# A nanobody against a bacterial anti-anti-sigma factor

The starting design is a nanobody that lies across a mostly helical face of its target, a bacterial anti-anti-sigma factor, using both its complementarity-determining regions (CDRs) and its framework. All structures and changes in binding described here come from computation, not experiment.

Target sequence: MPILTDLSDSGSALTIKIIGKFNFPMASDFRRAYTSSDQVAEYFLDLQNTEYLDSSALGMIIALWEYVERDKTRITIINANEEVTKILKSANFDQLLNMSNA

Starting nanobody: QVQLQESGGGLVQPGGSLRLSCAASGRSISNALLSWFRQAPGKEREFVAVALPGGGGTFYADSVQGRFTVSRDDAKNTVYLQMNSLKPEDTAVYYCAIMADPAPGHIEVYWGQGTQVTVSA

Folding the sequences together gives this model.
């Protein structure tokens, strides 16, 4: 059950792909995904292959937000399905980060 | 049926303190993510503070860091926001929110009705 990372060619953006269940067992791997290298300008959380998320995943996203010094412009969630998008908006996560349909 | 009731708001002088409470009924908060938001007149609702379950820590917006402390009392099913060194910019309606999972993939988000905090210059 993997978390995959992809650093852009310029080194300015890191994409973190969540495959499967975004829940507590992923916590250590998720934190390692963004702390194992120098900070980059932008972080993308790709939920295209995310089966579902729970409240622990929301906490993990908040930890990433803290890691980027609480800068909304540096985190974008991409490819979330309609159900996940509704959950994130109902929890007002669009106040902490950007969300994109791409 | 989950219900949230905020209390403890009011009028306070700059530099003063207030403690907000949010009492939950209908569901235990022990495994829930507990947060505070606020909305000033003419502005969008903004994040203030969050307490993660299970000792996962607390997190704060830049504008309140060092002045506000969120805490939880799971036995009383209540979340608190201690607000110190209050400024006129803190004037807003404060809302608590609970984000819980009754089952995998079933996050439920509950919002309180809000309590007014006014910091008079």
């Amino acid at each position: 059950m993997p978390i995959l990372t992809d650093l852009s060619d310029s080194g300015s953006a890191l994409t973190i792909k969540i495959i499967g269940k975004f829940n507590f067992p992923m916590a250590s791997d998720f934190r390692r995904a963004y702390t194992s290298s120098d900070q980059v300008a932008e972080y993308f959380l790709d939920l295209q292959n995310t089966e579902y998320l729970d409240s622990s995943a929301l906490g993990m996203i908040i930890a990433l937000w803290e890691y980027v010094e609480r800068d909304k412009t540096r985190i974008t969630i991409i490819n979330a399905n309609e159900e996940v998008t509704k959950i994130l908006k109902s929890a007002n996560f669009d106040q902490l980060l950007n969300m994109s349909n791409a | 049926q989950v219900q949230l009731q905020e209390s403890g708001g009011g009028l306070v002088q700059p530099g003063g303190s207030l403690r907000l409470s949010c009492a939950a009924s209908g569901r235990s908060i022990s495994n829930a993510l507990l947060s505070w938001f606020r909305q000033a007149p003419g502005k969008e609702r903004e994040f203030v503070a969050v307490a993660l379950p299970g000792g996962g820590g607390t997190f704060y917006a830049d504008s309140v860091q060092g002045r506000f402390t969120v805490s939880r009392d799971d036995a009383k099913n209540t979340v608190y926001l201690q607000m110190n060194s209050l400024k006129p910019e803190d004037t807003a309606v404060y809302y608590c929110a609970i984000m819980a999972d009754p089952a995998p993939g079933h996050i439920e988000v509950y919002w309180g009705q809000g309590t007014q905090v006014t910091v008079s210059a």

Residues are numbered sequentially along each chain, not by an antibody scheme. The nanobody's Leu33, Val50, Leu52 and Phe59 cover the target helix bearing Leu58, Gly59 and Ile62. In CDR3, Asp101 hydrogen-bonds to the target's Ser55, while Met99, Ile107 and Val109 reach toward the target's Ile87, Ser90 and Ala91. Framework Phe47 meets the target's Trp65, and Asp62 forms a salt bridge with the target's Arg70.

Each trial mutates the working design, the best one so far, and is compared with it.

## CDR3 and neighboring CDR1

Trial 1 puts valine in place of both Pro102 and Ile107, and the pair comes out ahead in the prediction. Position 102 has no stable contact with the target before or after. The shorter Val107 keeps the target's Asp54 and Ile87 but lets go of Leu53 and Leu58. Elsewhere, framework Arg45 gains a backbone hydrogen bond to the target's Gln95, and Trp111 loses one to the target's Ser90. These shifts offer no clear explanation, and both mutations enter the working design.

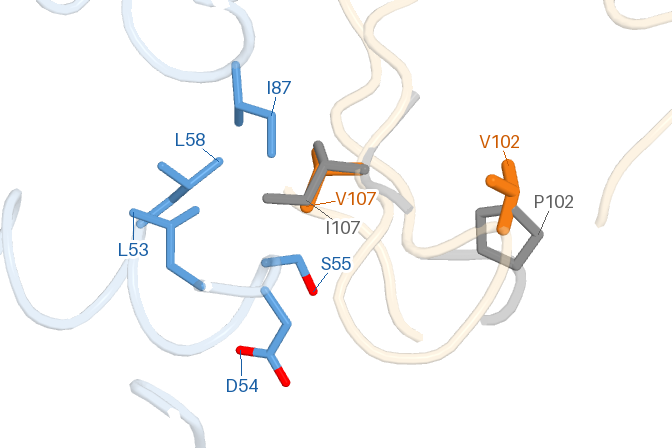
Valines in place of Pro102 and Ile107, with the target's Asp54, Leu58 and Ile87; old side chains are gray, new ones orange and target residues blue. Each close-up shows one of several predicted models, with close polar atoms joined by dashes; the description keeps to bonds found in a majority of the models.

Trial 2, with tyrosine in place of Gly105 and leucine in place of Val109, is computed to be strongly unfavorable. Gly105 only grazes the target's Tyr52, Leu53 and Ile87, whereas tyrosine reaches Lys21, Asn23 and Tyr52 and hydrogen-bonds to Asn23. Leu109 keeps the target's Ser90 but loses Ala91. Either mutation could be responsible, and neither is kept.

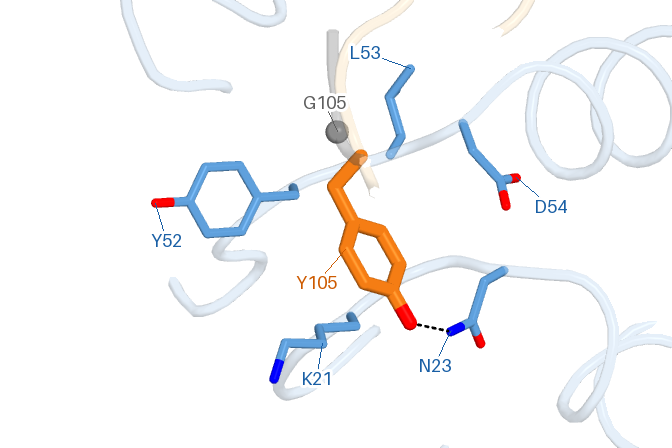
Tyrosine in place of Gly105, with the target's Lys21, Asn23 and Tyr52.

In trial 3, lysine goes in place of both Leu33 and Gly105. By the model, this nanobody is far less likely to bind, and it cannot be placed reliably on the target. Leu33 had rested against the target's Ser55 and Leu58, where burying a charge could be costly, but the pairing obscures each lysine's share.

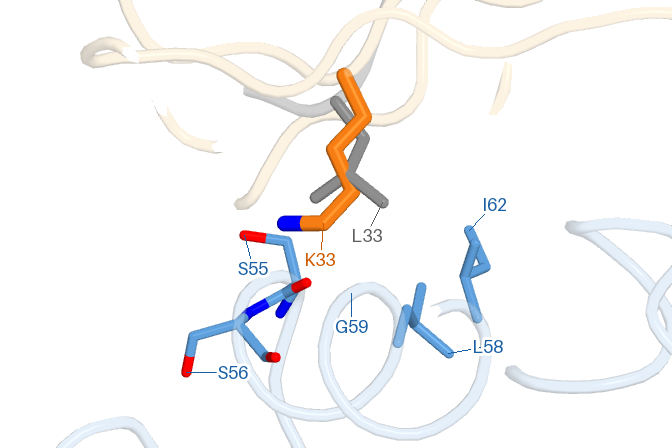
Lysine in place of Leu33, with the target's Ser55, Leu58 and Ile62.

Tryptophan in place of Met99, trial 4, comes out behind in the prediction. The large ring retains methionine's contacts with the target's Leu58 and Ala91 and adds Ile62 and Phe93. Its greasy character suits these neighbors, so bulk is the likelier problem.

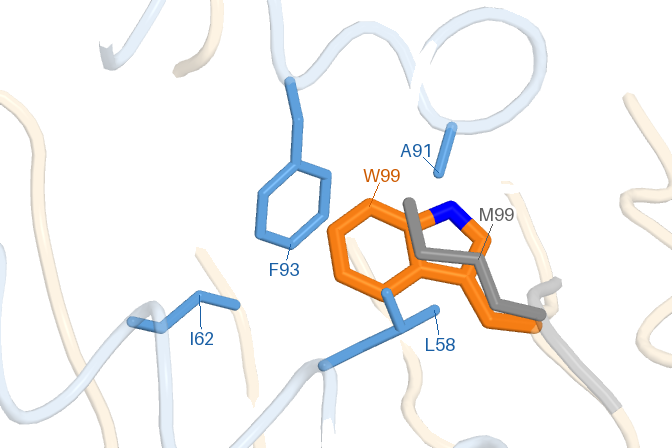
Tryptophan in place of Met99, with the target's Leu58, Ile62, Ala91 and Phe93.

Trial 5 tests methionine in place of Gly105, which is computed to be unfavorable. The new side chain lies against the target's Tyr52. The framework trades bonds, regaining the one from Trp111 to the target's Ser90 and losing the one from Arg45 to the target's Gln95.

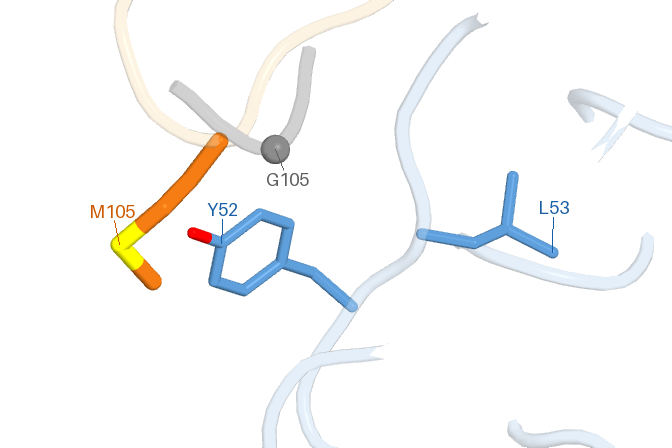
Methionine in place of Gly105, with the target's Tyr52 and Leu53.

With glutamine in place of Gly105, trial 6 is less likely to bind, by the model. Glutamine also meets the target's Tyr52, and the same framework bonds are exchanged. Since polar and nonpolar replacements both fall short, the loop may need glycine's small size or backbone freedom.

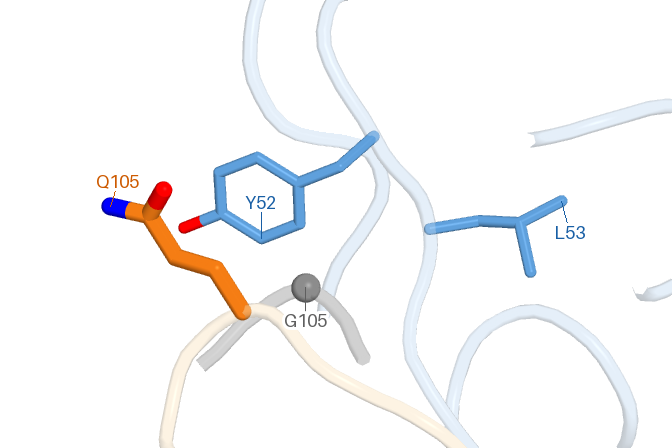
Glutamine in place of Gly105, with the target's Tyr52 and Leu53.

Trial 7 introduces leucine in place of Met99 and is computed to be favorable. Leucine holds the target's Ala91 and gives up Leu58, so added contact is not the reason. A compact hydrophobic side chain with fewer rotatable bonds may simply fit more easily. Leu99 joins the working design.

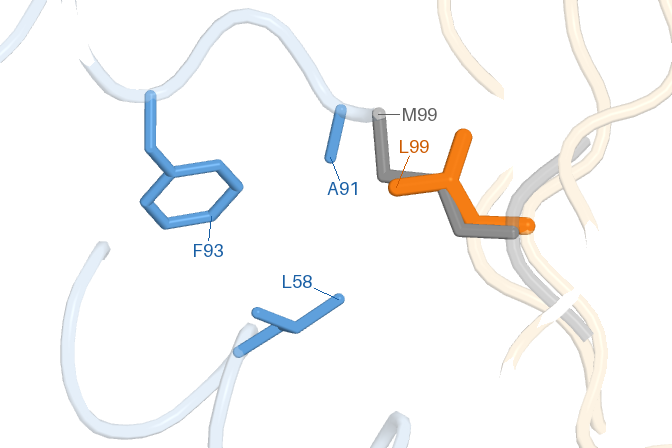
Leucine in place of Met99, with the target's Leu58, Ala91 and Phe93.

Histidine in place of Val109 puts trial 8 far behind in the prediction, with no dependable structure for the complex. Valine had sat against the target's Ser90. This spot may have little room for anything larger, which would also fit the result with leucine in trial 2.

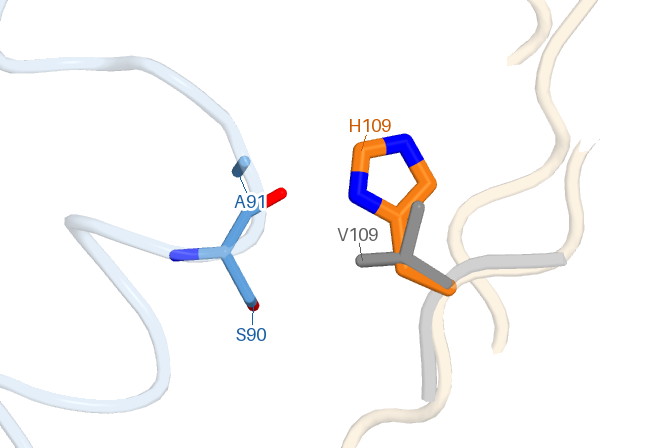
Histidine in place of Val109, with the target's Ser90 and Ala91.

Trial 9 restores isoleucine in place of Val107 and comes out about level in the prediction. The extra carbon recovers contact with the target's Leu58, alongside Asp54 and Ile87, without apparent benefit. This hints that position 102 mattered more in trial 1, though it was never changed alone. Val107 stays.

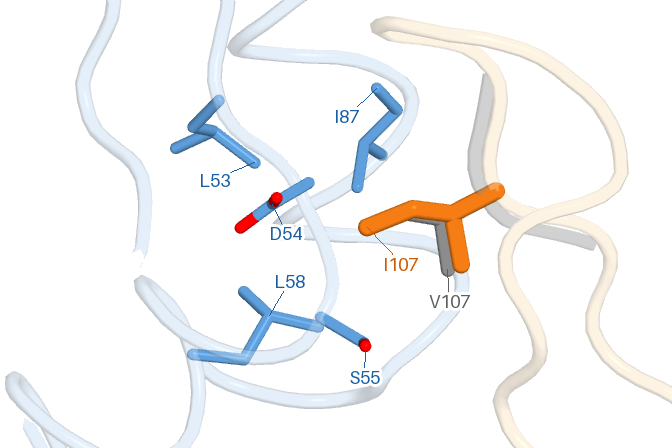
Isoleucine in place of Val107, with the target's Asp54, Leu58 and Ile87.

For trial 10, lysine in place of Gly105 is computed to be strongly unfavorable. Like methionine and glutamine, it leans on the target's Tyr52, and it finds no salt bridge. Its charge may add to the cost of losing glycine.

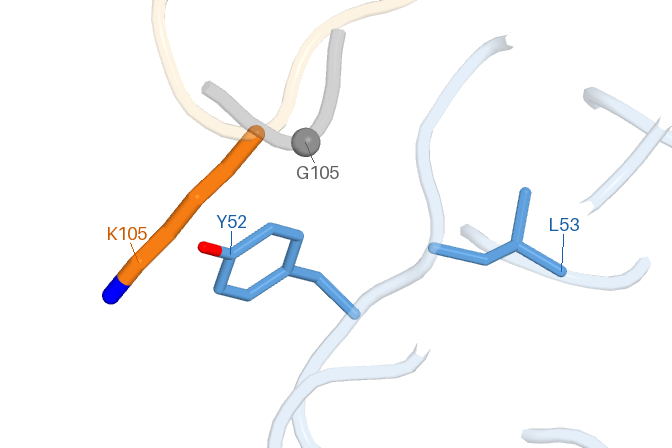
Lysine in place of Gly105, with the target's Tyr52 and Leu53.

## CDR1 and CDR2 along the target helix

Trial 11 combines histidine in place of Asn31 with leucine in place of Phe59, and the model rates binding as much less likely. Position 31 only brushes the target's Ser55 either way. Leu59 keeps the target's Ile62 and Glu66 but loses Ala63, and framework Arg45 and Phe47 both lose backbone hydrogen bonds to the target's Gln95. New contacts elsewhere do not compensate. Losing the broad aromatic ring is a plausible cause, though it is not tested separately.

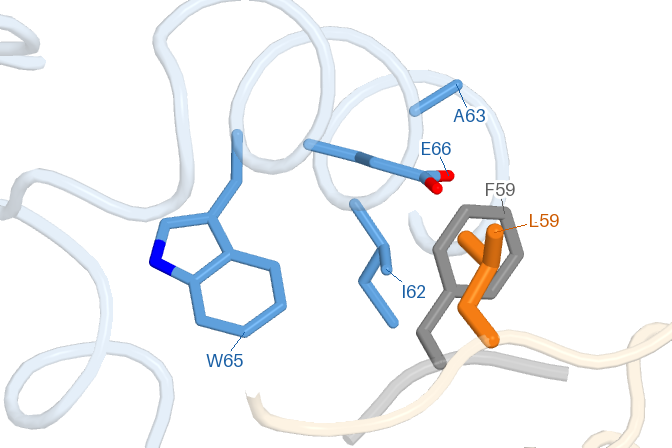
Leucine in place of Phe59, with the target's Ile62, Ala63 and Glu66.

Tyrosine in place of Leu52, in trial 12, falls far behind in the prediction and leaves the binding arrangement uncertain. Leucine had lain over the target's Gly59. A glycine lets a partner come very close to a helix, and tyrosine may be too large for that close approach.

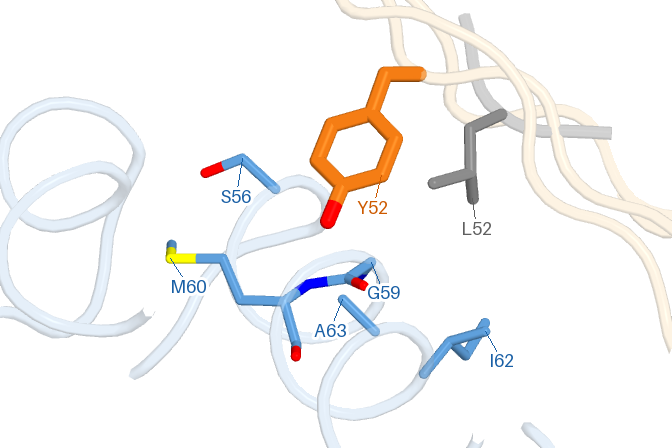
Tyrosine in place of Leu52, with the target's Ser56, Gly59 and Ala63.

## In and around the loops facing the target's Ser55

Trial 13 places glutamine in place of Asp101, a mutation computed to be strongly unfavorable, and no reliable complex emerges. Removing a negative charge near the target's Asp54 might seem helpful. However, aspartate hydrogen-bonds to both the side chain and backbone of the target's Ser55, and the longer, neutral glutamine probably cannot reproduce that geometry.

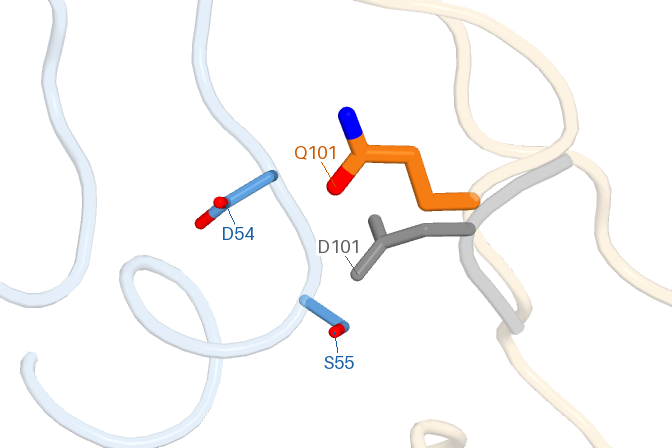
Glutamine in place of Asp101, with the target's Asp54 and Ser55.

Valine in place of Asp101 and serine in place of Gly105 make trial 14 far less likely to bind, by the model, which again finds no convincing placement. Valine's side chain cannot hydrogen-bond to the target's Ser55, although serine may contribute to the loss.

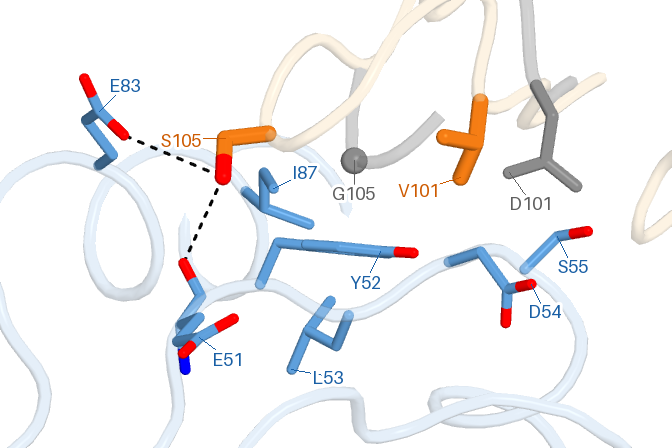
Valine in place of Asp101 and serine in place of Gly105, with the target's Tyr52, Asp54 and Ser55.

Trial 15, alanine in place of Leu34, comes out ahead in the prediction. Neither residue makes a lasting contact with the target, so the interface does not explain the gain. The smaller side chain might change how the nanobody supports its loops, including the adjacent Leu33. Ala34 is carried forward.

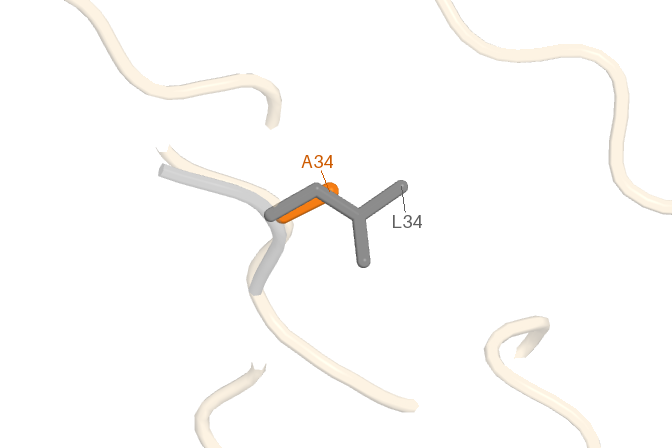
Alanine in place of Leu34, with no target residue close enough to be drawn.

In trial 16, serine in place of both Gly105 and Val107 is computed to be strongly unfavorable, and the nanobody's position becomes uncertain. The pair removes the flexible glycine along with the nonpolar side chain that lay against the target's Asp54 and Ile87. Either loss could matter.

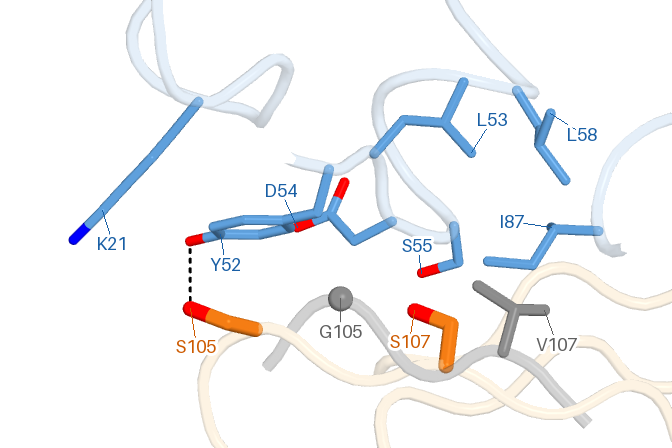
Serines in place of Gly105 and Val107, with the target's Tyr52, Asp54 and Ile87.

Glycine in place of Leu99 leaves trial 17 far behind in the prediction. Contact with the target's Ala91 disappears, glycine merely skims the target's Ser55, and the nanobody's Leu33 loses that serine. Together with tryptophan and leucine, this suggests a space best filled by a medium-sized hydrophobic group.

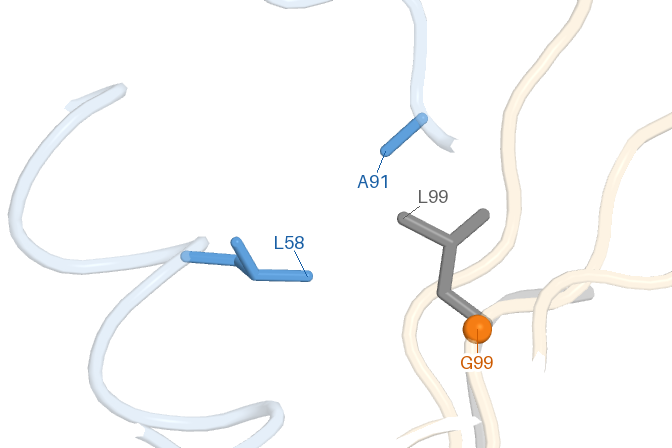
Glycine in place of Leu99, with the target's Leu58 and Ala91.

Trial 18 pairs histidine in place of Asp101 with lysine in place of His106. Binding is much less likely, by the model, and the complex is poorly defined. His106 had no persistent target contact, so suspicion falls on the loss of aspartate's bonds to the target's Ser55, without clearing the lysine.

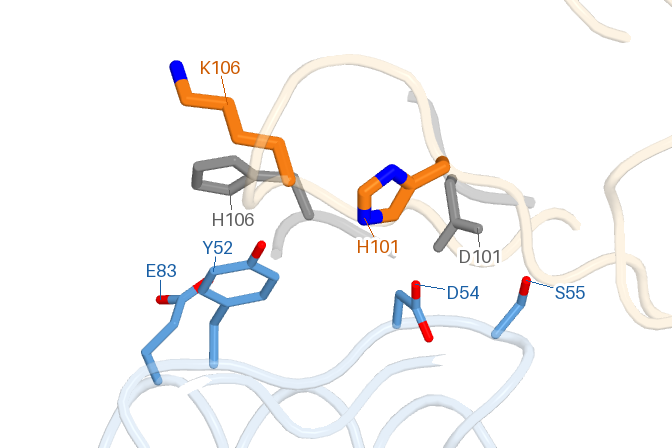
Histidine in place of Asp101 and lysine in place of His106, with the target's Asp54, Ser55 and Glu83.

Trial 19 revisits methionine in place of Gly105, now alongside Leu99 and Ala34, and it comes out behind in the prediction. Methionine lies against the target's Tyr52 and Leu53, which glycine only grazed. Once more, the added contact apparently does not repay the loss of glycine.

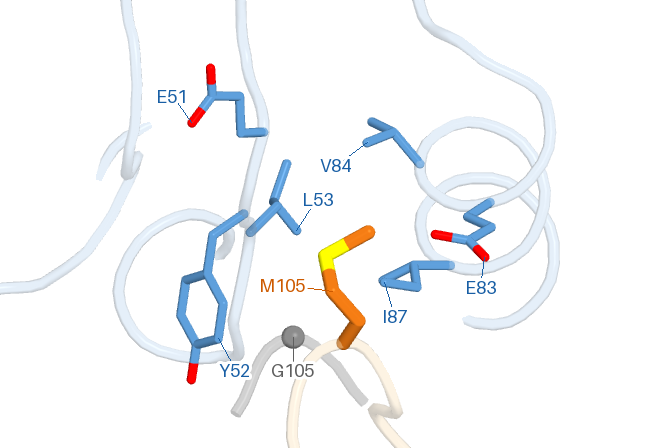
Methionine in place of Gly105, with the target's Tyr52, Leu53 and Ile87.

## What the target wants

The best design overall is that of trial 15, carrying Ala34, Leu99, Val102 and Val107. It comes out far ahead of the start in the prediction, and its interface is modelled with confidence.

Final nanobody: QVQLQESGGGLVQPGGSLRLSCAASGRSISNALASWFRQAPGKEREFVAVALPGGGGTFYADSVQGRFTVSRDDAKNTVYLQMNSLKPEDTAVYYCAILADVAPGHVEVYWGQGTQVTVSA

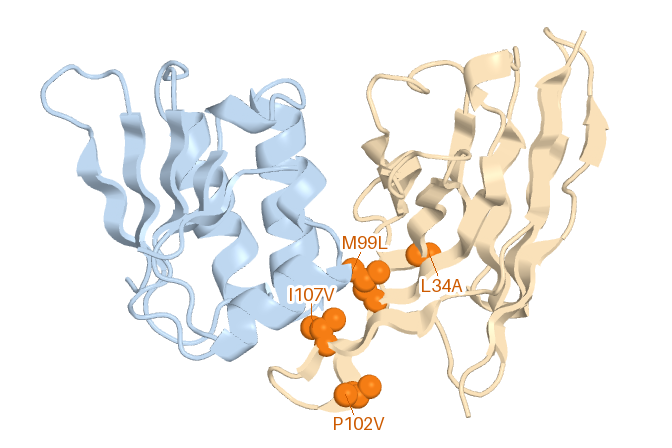
The final complex, with the target pale blue, the nanobody pale orange and the side chains that differ from the start as orange spheres.

The predictions favor a close, largely nonpolar fit with one precise polar anchor: the nanobody's Asp101, bonded to the target's Ser55 despite the like charge nearby. They favor leucine at 52 over the target's Gly59, leucine at 99 beside its Ala91, valine at 109 against its Ser90, and valine or isoleucine at 107 against its Ile87. Glycine is preferred at 105, and alanine over leucine at 34, away from the interface.

Leu33 and Phe59 also appear worth keeping, though they were changed only in pairs. The nanobody's Phe37, Arg45, Phe47, Val50 and Asp62 complete the modelled interface but were never varied.

The predictions disfavor bulky rings at 52, 99 and 109, an empty space at 99, replacement of Asp101, and every side chain tried at 105. On this target, a side chain that touches more residues is often predicted to bind no better, or worse.